Q: The target is a putative snRNP Sm-like protein from Methanobacteriaceae: MNAQKNLNTSRPLDVLGKSLNSQVLIKLKGGREFRGVLNSFDMHMNLVLNDAEELESGESSRRLGVVLIRGDNIVYISPE

The starting antibody Fv, with each chain numbered sequentially, is: VH: EVTLKESGPALVKPTQTLTLTCTFSGFSLSTILVTVGWIRQPPGKALEWLANIYWDDKKAYNPSLKNRLTISKDTSKNQVVLTMTNMDPVDTATYYCARFLGINNIVWGQGTMVTVSS VL: DIQMTQSPSSLSASVGDRVTITCLASEDIHSFLAWYQQKPGKAPKLLIYAASRLESGVPSRFSGSGSGTDYTLTISSLQPEDFATYYCQQLYSDSFTFGGGTKVEIK

Predicted structure:
């Protein structure tokens, strides 16, 4: 596999589309973190996560199930 | 299961205002980040996007019809309403509502035929 | 609004043929593209989302490809039930515009 070719397809929204139905880590403004399965998103980066859990210091602090996250609250999204 | 049902008059006279309602089952407009759109299709012709309403009440309209269209939602009734003024026989079409939850969760209603004639 | 130019507007094909349908967007839509199949009297049926992802229950002979402004729907071996009209729709802008459709007919 050509690693440079993978990087060239890594436009933010394209990367997010490839993460559909996969686990992602989400960091929000204010320091809250979430992990969940990416169910859907739109062009404004609004997200729906399944099997979501909030993290505290990198560890699960509570399980939330379905979480709707506004794109304007996101600091970063990490595909896992 | 998520379902959508369009309702409204089957026959409208020229110049009258058309009001169509999309009623949702299996999810709530008040608790989910969704986009609801209206699409029409004249007999034998292409699909034409009309309007969207977003979860935050932002709205978008087809520019060629913008002055004739109004979209709104009533979250208490779990409904989205489209109003189209000054109807003309060329507006005869099947009207669909659809719900978009992101780019991959798309559900269409069955459509409702609206005929505009004297 | 983003204009979607779909080609061809119609085509004639035989069972077993490979069919290719193209949509061109007037600006980059970042793979926010859906493909639909529509038969007379029915609502459109979703085939492909996110330009290339196959909707559940859709036969694997359907595939989508492309990026940026250029997108393609391919039917690898046309079947009798595939004679229908196909539409693309962009979901990138606030306006969810459609291509003009491609009618696939029996040769």
């Amino acid at each position: 596999m050509n690693a440079q070719k993978n990087l060239n397809t890594s436009r933010p929204l394209d990367v997010l589309g490839k993460s559909l139905n996969s686990q992602v880590l989400i960091k929000l403004k204010g320091g809250r973190e979430f992990r969940g399965v990416l169910n859907s998103f739109d062009m404004h980066m609004n997200l729906v996560l399944n099997d979501a859990e909030e993290l505290e210091s990198g560890e699960s602090s509570r399980r939330l199930g379905v979480v709707l996250i506004r794109g304007d609250n996101i600091v970063y999204i990490s595909p896992e | 299961e998520v379902t959508l049902k369009e309702s409204g008059p089957a026959l409208v006279k020229p110049t009258q205002t058309l009001t169509l309602t999309c009623t949702f089952s299996g999810f709530s407009l008040s608790t989910i980040l969704v986009t609801v759109g209206w699409i029409r299709q004249p007999p034998g012709k292409a699909l034409e996007w009309l309007a969207n309403i977003y979860w935050d009440d932002k709205k978008a309209y087809n520019p060629s019809l913008k002055n004739r269209l109004t979209i709104s939602k009533d979250t208490s009734k779990n409904q989205v309403v489209l109003t189209m003024t000054n109807m003309d026989p060329v507006d005869t079409a099947t009207y669909y509502c659809a719900r978009f939850l992101g780019i991959n969760n798309i559900v269409w209603g069955q459509g409702t035929m609206v005929t505009v004639s004297s | 609004d983003i204009q979607m130019t779909q080609s061809p507007s119609s085509l004639s094909a035989s069972v077993g043929d490979r069919v290719t349908i193209t949509c061109l967007a007037s600006e980059d839509i970042h793979s926010f593209l859906a493909w639909y199949q529509q038969k007379p009297g029915k609502a459109p049926k979703l085939l492909i989302y996110a330009a290339s992802r196959l909707e559940s229950g859709v036969p694997s002979r359907f595939s989508g490809s492309g990026s940026g402004t250029d997108y393609t729907l391919t039917i690898s071996s046309l079947q009798p039930e595939d004679f229908a009209t196909y539409y693309c729709q962009q979901l990138y802008s606030d306006s969810f515009t459609f291509g003009g459709g491609t009618k696939v007919e029996i040769k």

A: Every structure and binding effect here is computed rather than measured.

Q: The first candidate is heavy Gly102→Phe in CDR-H3, with no reliable starting pose to show what glycine touches. What does this do to affinity?

A: It lowers predicted affinity, so glycine stays. The pose remains uncertain, leaving no contacts to explain why.

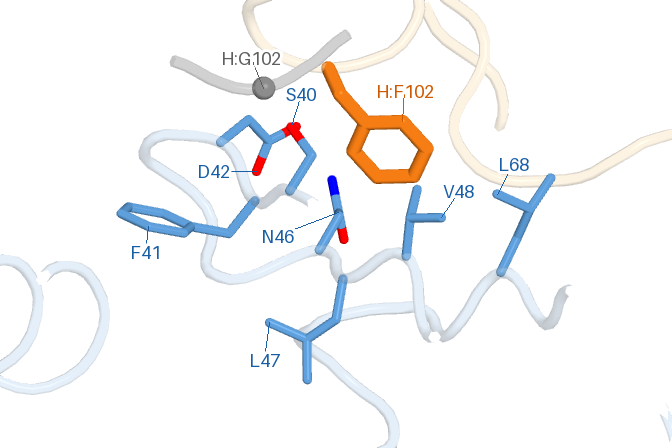
Heavy Gly102→Phe, old residue gray and new orange, with target residues including Ser40, Phe41 and Val48 in blue. Throughout, dashed lines are the polar contacts of just the one model drawn; the text counts only contacts that most of the models share.

Q: Heavy Ile32 in CDR-H1 likewise has no dependable contacts. Is the binder improved by Ile32→Phe?

A: It appears so in the predictions, and this becomes the running best. A defined pose emerges, with the ring against target Asn46, Val48, Leu68 and Ile69. A broad aromatic side chain probably covers this largely hydrophobic patch better.

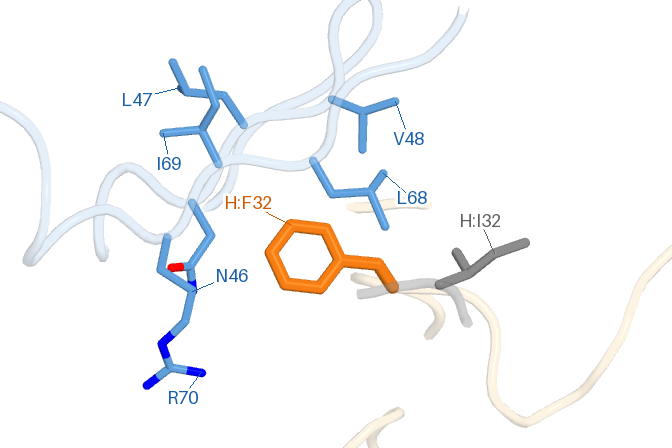
Heavy Ile32→Phe with target Asn46, Val48, Leu68 and Ile69.

Q: Light Ala50 in CDR-L2 grazes target Gly17 and Leu20. Report the expected outcome of Ala50→Ile.

A: Binding is likely much impaired relative to the running best. The pose becomes uncertain, perhaps because isoleucine is too bulky to sit beside the target's helix.

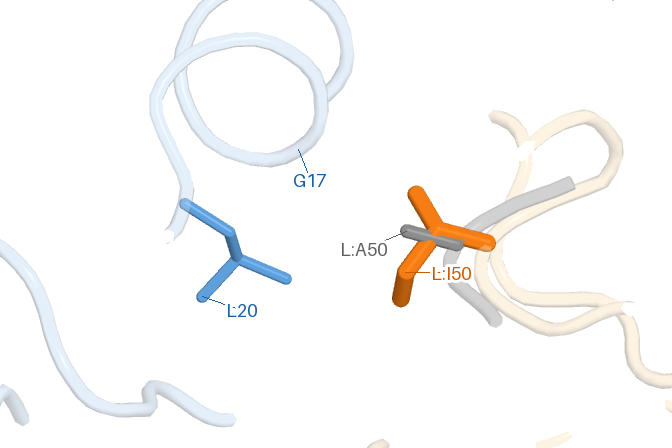
Light Ala50→Ile with target Gly17 and Leu20.

Q: Heavy Phe32 rests on target Asn46, Val48, Leu68 and Ile69. I'm curious whether Phe32→Val leaves the target bound more firmly.

A: No, far less firmly in the model, and without a reliable pose. Valine presumably cannot span the patch that the ring covers.

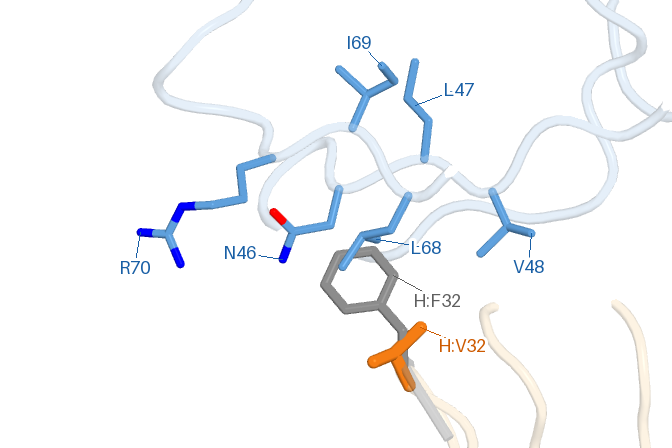
Heavy Phe32→Val with target Asn46, Val48, Leu68 and Ile69.

Q: Light Asp28 in CDR-L1 forms a salt bridge with target Arg11. Can you tell me whether Asp28→Gly damages the interface?

A: Yes, predicted binding suffers, and no clear pose remains. Glycine has no charge to pair with arginine and may also loosen the loop.

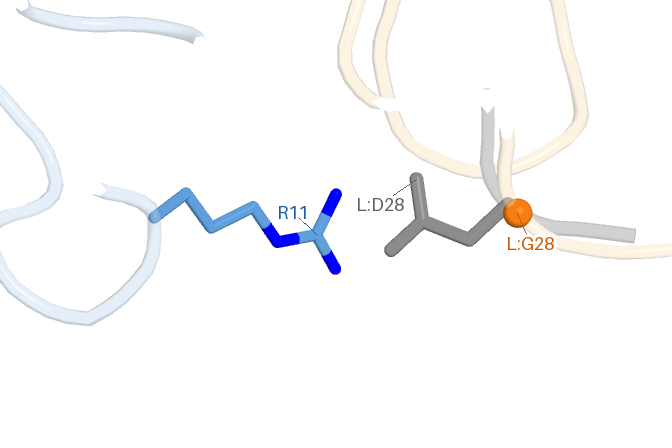
Light Asp28→Gly with target Arg11.

Q: Light Tyr49, in the framework, lies against target Leu20 and hydrogen-bonds to target Asn21. What does Tyr49→Asn do to affinity?

A: It lowers computed affinity. Asparagine only brushes Leu20 and misses Asn21. Heavy Asn105 gains a hydrogen bond to target Asn39's backbone, while light Arg53 loses one to target Gly17's. Tyrosine's reach seems to matter.

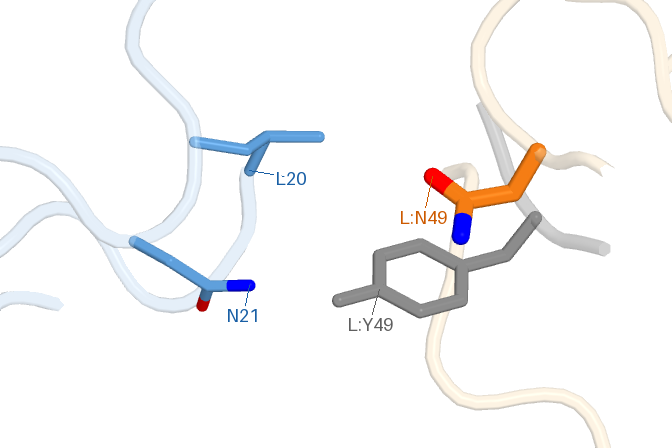
Light Tyr49→Asn with target Leu20 and Asn21.

Q: Heavy Leu101 in CDR-H3 hydrogen-bonds through its backbone to target Ser40. Is the binder improved by Leu101→Phe?

A: It is predicted to be, and the swap joins the running best. The bond persists, and the ring settles against target Ser40 and Val48. That packing may outweigh two losses: light Ser31's packing against target Asp14, and light Arg53's bond to target Gly17.

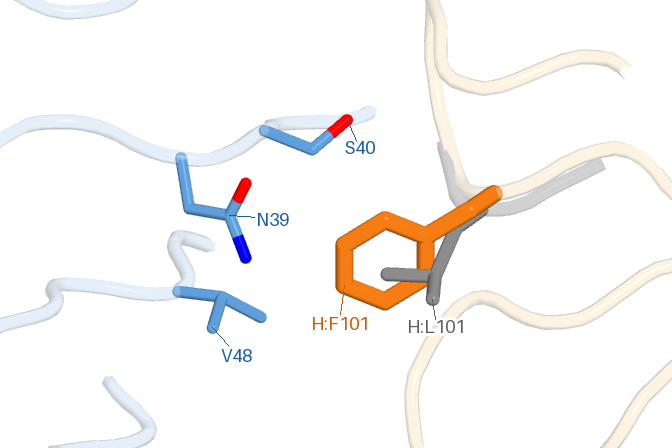
Heavy Leu101→Phe with target Asn39, Ser40 and Val48.

Q: Light Asp94 in CDR-L3 makes no lasting target contact. Report the expected outcome of Asp94→Glu.

A: Binding is likely comparable, so aspartate stays. Heavy Leu33 picks up contact with target Ser40, but glutamate also leaves the target alone, which probably explains the tolerance.

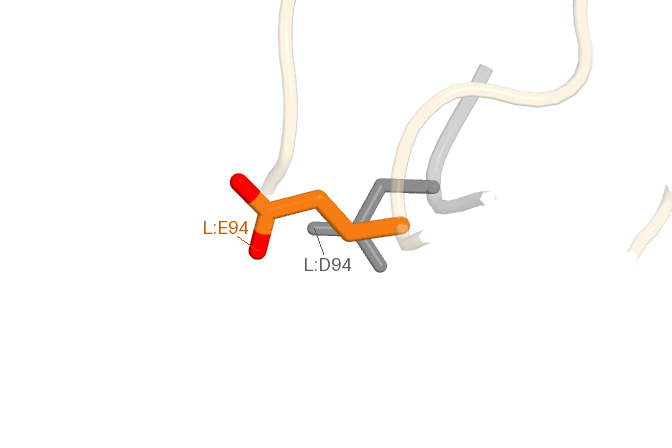
Light Asp94→Glu, with no target residue close enough to show.

Q: Back at light Ala50, which skims target Gly17 and Leu20, I wonder whether Ala50→Ser holds the target more firmly.

A: No, less firmly, by prediction. Serine makes the same faint contacts. Light Arg53 regains its bond to target Gly17, while heavy Ile103 loses its backbone bond to target Ser40. Taken with isoleucine, this suggests a site suited to something both small and nonpolar.

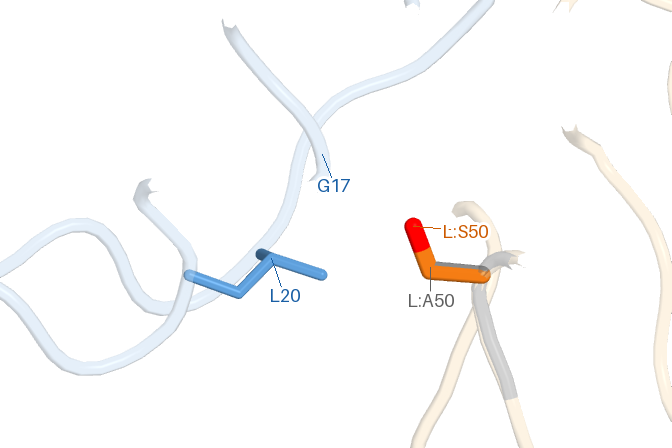
Light Ala50→Ser with target Gly17 and Leu20.

Q: Light Phe32 in CDR-L1 nestles against target Leu13, Phe41, Asp42 and Met43. Does Phe32→Trp damage the interface?

A: Yes, modelled binding suffers greatly, and the pose becomes unreliable. The larger double ring probably overfills this mostly hydrophobic site.

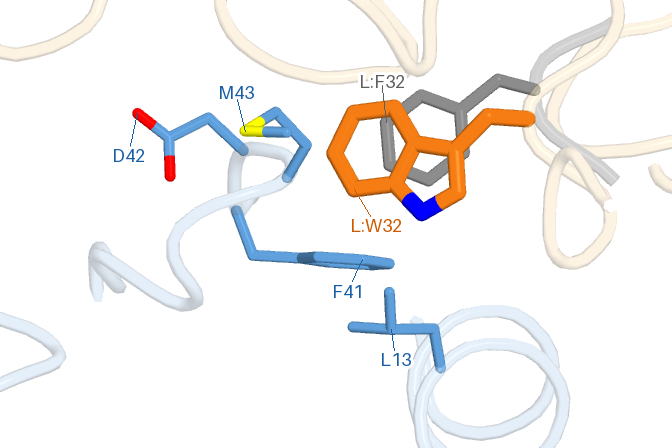
Light Phe32→Trp with target Leu13, Phe41, Asp42 and Met43.

Q: Light His30 in CDR-L1 leans on target Leu13. What does His30→Tyr do to affinity?

A: It lowers predicted affinity. Tyrosine touches target Arg11 as well as Leu13, heavy Leu33 reaches target Ser40, and light Arg53 bonds to target Gly17. However, light Ser31 loses its hydrogen bond to target Asp14, and light Tyr49 its packing against target Leu20. The bigger ring may displace useful neighbors.

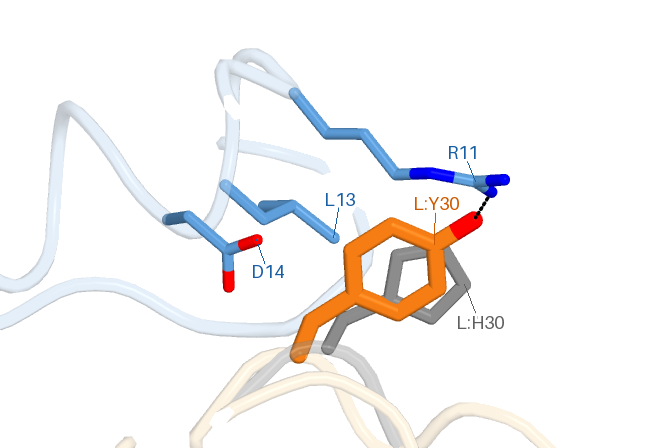
Light His30→Tyr with target Arg11, Leu13 and Asp14.

Q: Heavy Ile103 in CDR-H3 contacts target Leu20 and Phe41, and its backbone hydrogen-bonds to target Ser40 and to Phe41's backbone. Is the binder improved by Ile103→Met?

A: It appears not; computed binding worsens. Methionine keeps the packing but loses those bonds, although heavy Leu33 reaches target Ser40 and light Arg53 bonds to target Gly17. Branched isoleucine may hold the backbone in better register.

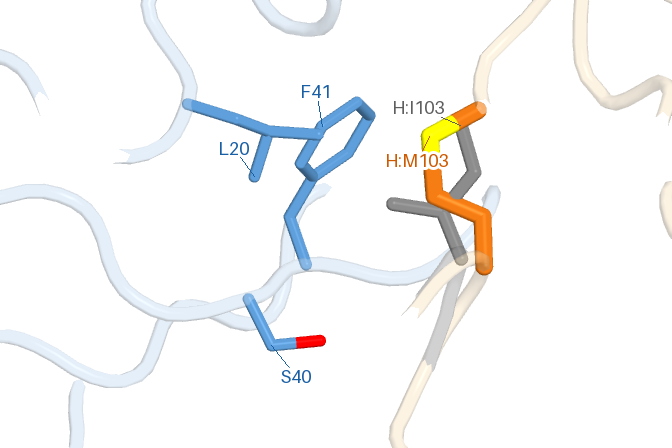
Heavy Ile103→Met with target Leu20, Ser40 and Phe41.

Q: Light Phe32 still sits among target Leu13, Phe41, Asp42 and Met43. Report the expected outcome of Phe32→Tyr.

A: Binding is likely severely impaired, with no trustworthy pose. As with tryptophan, space may be the problem, and burying a hydroxyl could add to the cost.

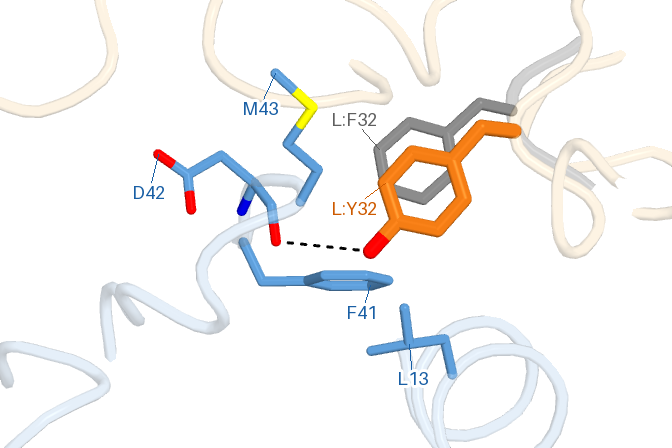
Light Phe32→Tyr with target Leu13, Phe41, Asp42 and Met43.

Q: Heavy Asn104 in CDR-H3 hydrogen-bonds to target Ser40 and target Asn39's backbone. I'm curious whether Asn104→Thr binds the target more firmly.

A: Yes, more firmly in the model, and this candidate becomes the running best. Threonine gives up the Asn39 bond but keeps the one to Ser40, and fits against target Leu20 and Ser40. Heavy Leu33 also reaches Ser40, while light Arg53 loses a bond to target Lys18's backbone. Pairing a hydroxyl with a methyl probably suits this partly polar spot.

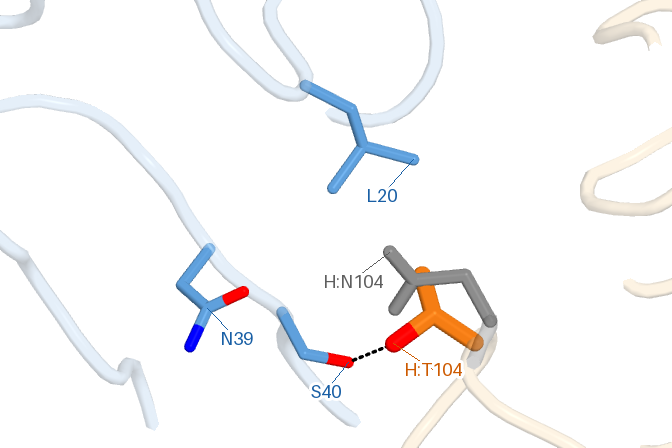
Heavy Asn104→Thr with target Leu20, Asn39 and Ser40.

Q: Heavy Thr104 now touches target Leu20 and Ser40, hydrogen-bonding to the latter. Can you tell me whether Thr104→Val damages the interface?

A: Yes, binding is expected to suffer. Valine retains only the Leu20 contact. Its shape resembles threonine's, which points to the missing hydroxyl as the cause.

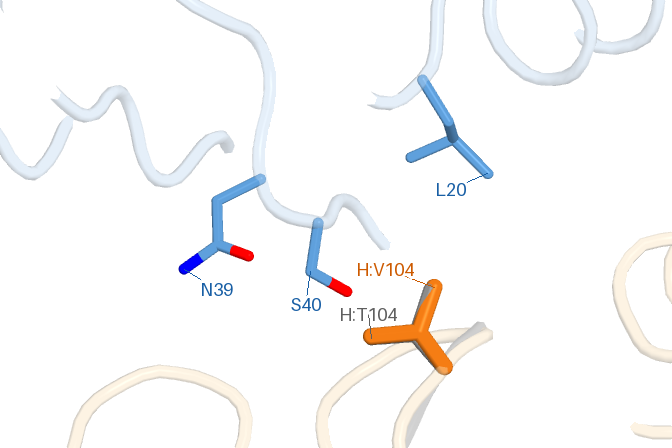
Heavy Thr104→Val with target Leu20, Asn39 and Ser40.

Q: Heavy Phe32 now covers target Asn46, Val48, Leu68, Ile69 and Arg70. What does Phe32→Pro do to affinity?

A: It lowers modelled affinity. Proline reaches only Leu68, and heavy Leu33 loses contact with target Asn46. Like isoleucine and valine, proline seems to offer too little surface here.

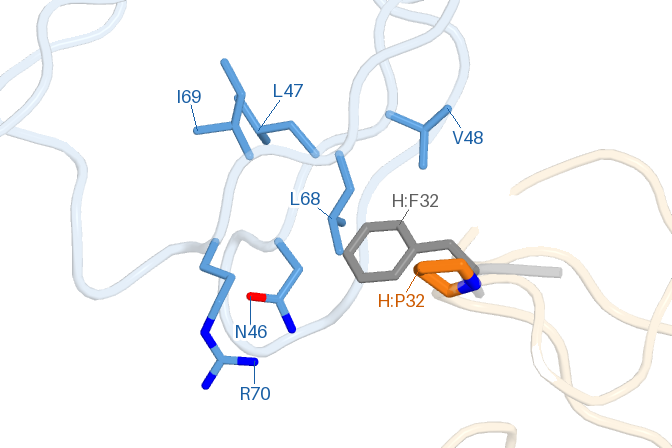
Heavy Phe32→Pro with target Asn46, Val48, Leu68, Ile69 and Arg70.

Q: Light His30 still rests on target Leu13. With heavy Thr104 in place, is the binder improved by light His30→Tyr?

A: It appears not; predicted binding worsens again. Tyrosine adds contact with target Arg11 and light Arg53 bonds to target Gly17, but light Ser31 again loses its bond to target Asp14. That recurring loss is a plausible cause.

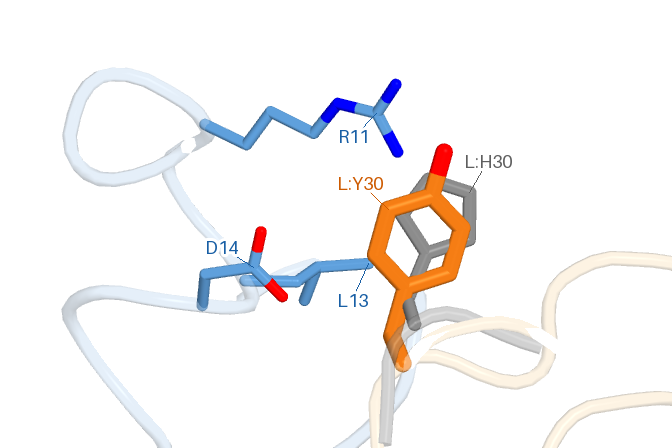
Light His30→Tyr with target Arg11, Leu13 and Asp14.

Q: Heavy Thr104 retains its packing against target Leu20 and Ser40 and its bond to Ser40. Report the expected outcome of Thr104→Leu.

A: Binding is likely far weaker than in the running best, and the pose is unresolved. Leucine lacks the hydroxyl, as valine does, and its extra bulk may also crowd the site.

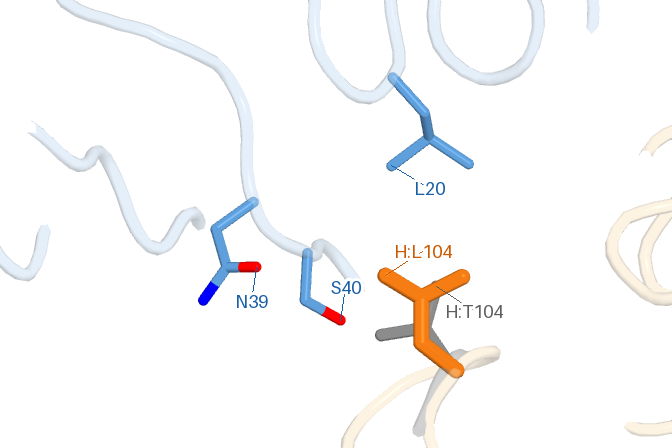
Heavy Thr104→Leu with target Leu20, Asn39 and Ser40.

Q: Which candidate is best overall?

A: The one carrying heavy Ile32→Phe, Leu101→Phe and Asn104→Thr. It is predicted to bind far better than the start, with moderate confidence in the modelled interface.

Its sequence is: VH: EVTLKESGPALVKPTQTLTLTCTFSGFSLSTFLVTVGWIRQPPGKALEWLANIYWDDKKAYNPSLKNRLTISKDTSKNQVVLTMTNMDPVDTATYYCARFFGITNIVWGQGTMVTVSS VL: DIQMTQSPSSLSASVGDRVTITCLASEDIHSFLAWYQQKPGKAPKLLIYAASRLESGVPSRFSGSGSGTDYTLTISSLQPEDFATYYCQQLYSDSFTFGGGTKVEIK

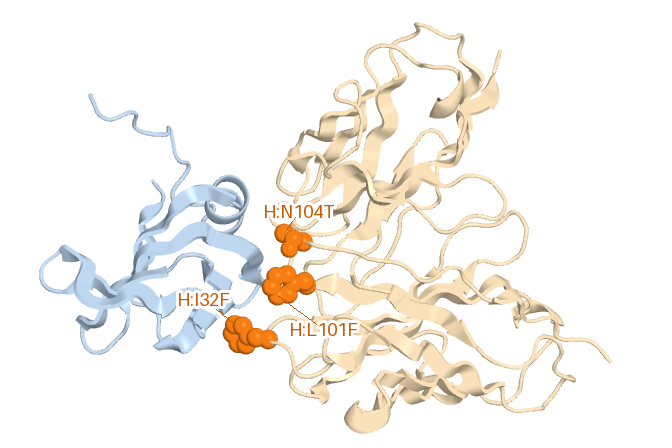
The final complex, target pale blue and binder pale orange, with side chains that differ from the start as orange spheres.

Q: What does this target want from a binder?

A: On the heavy chain, the predictions favor phenylalanine at 32 and 101, covering the target's strands around Val48 alongside heavy Leu33. They favor isoleucine at heavy 103, with its backbone bonded to target Ser40 and Phe41, and compact threonine at heavy 104, which touches target Leu20 while bonding to Ser40.

On the light chain, they favor acidic Asp28 opposite target Arg11, His30 against target Leu13, Ser31 bonded to target Asp14, Phe32 beside target Phe41 and Met43, and aromatic Tyr49 near target Leu20.

They argue against shrinking heavy Phe32, putting flexible methionine at heavy 103, or removing the hydroxyl at heavy 104. They also disfavor enlarging light His30, Phe32 or Ala50, so added bulk appears to help only where the target has room for it.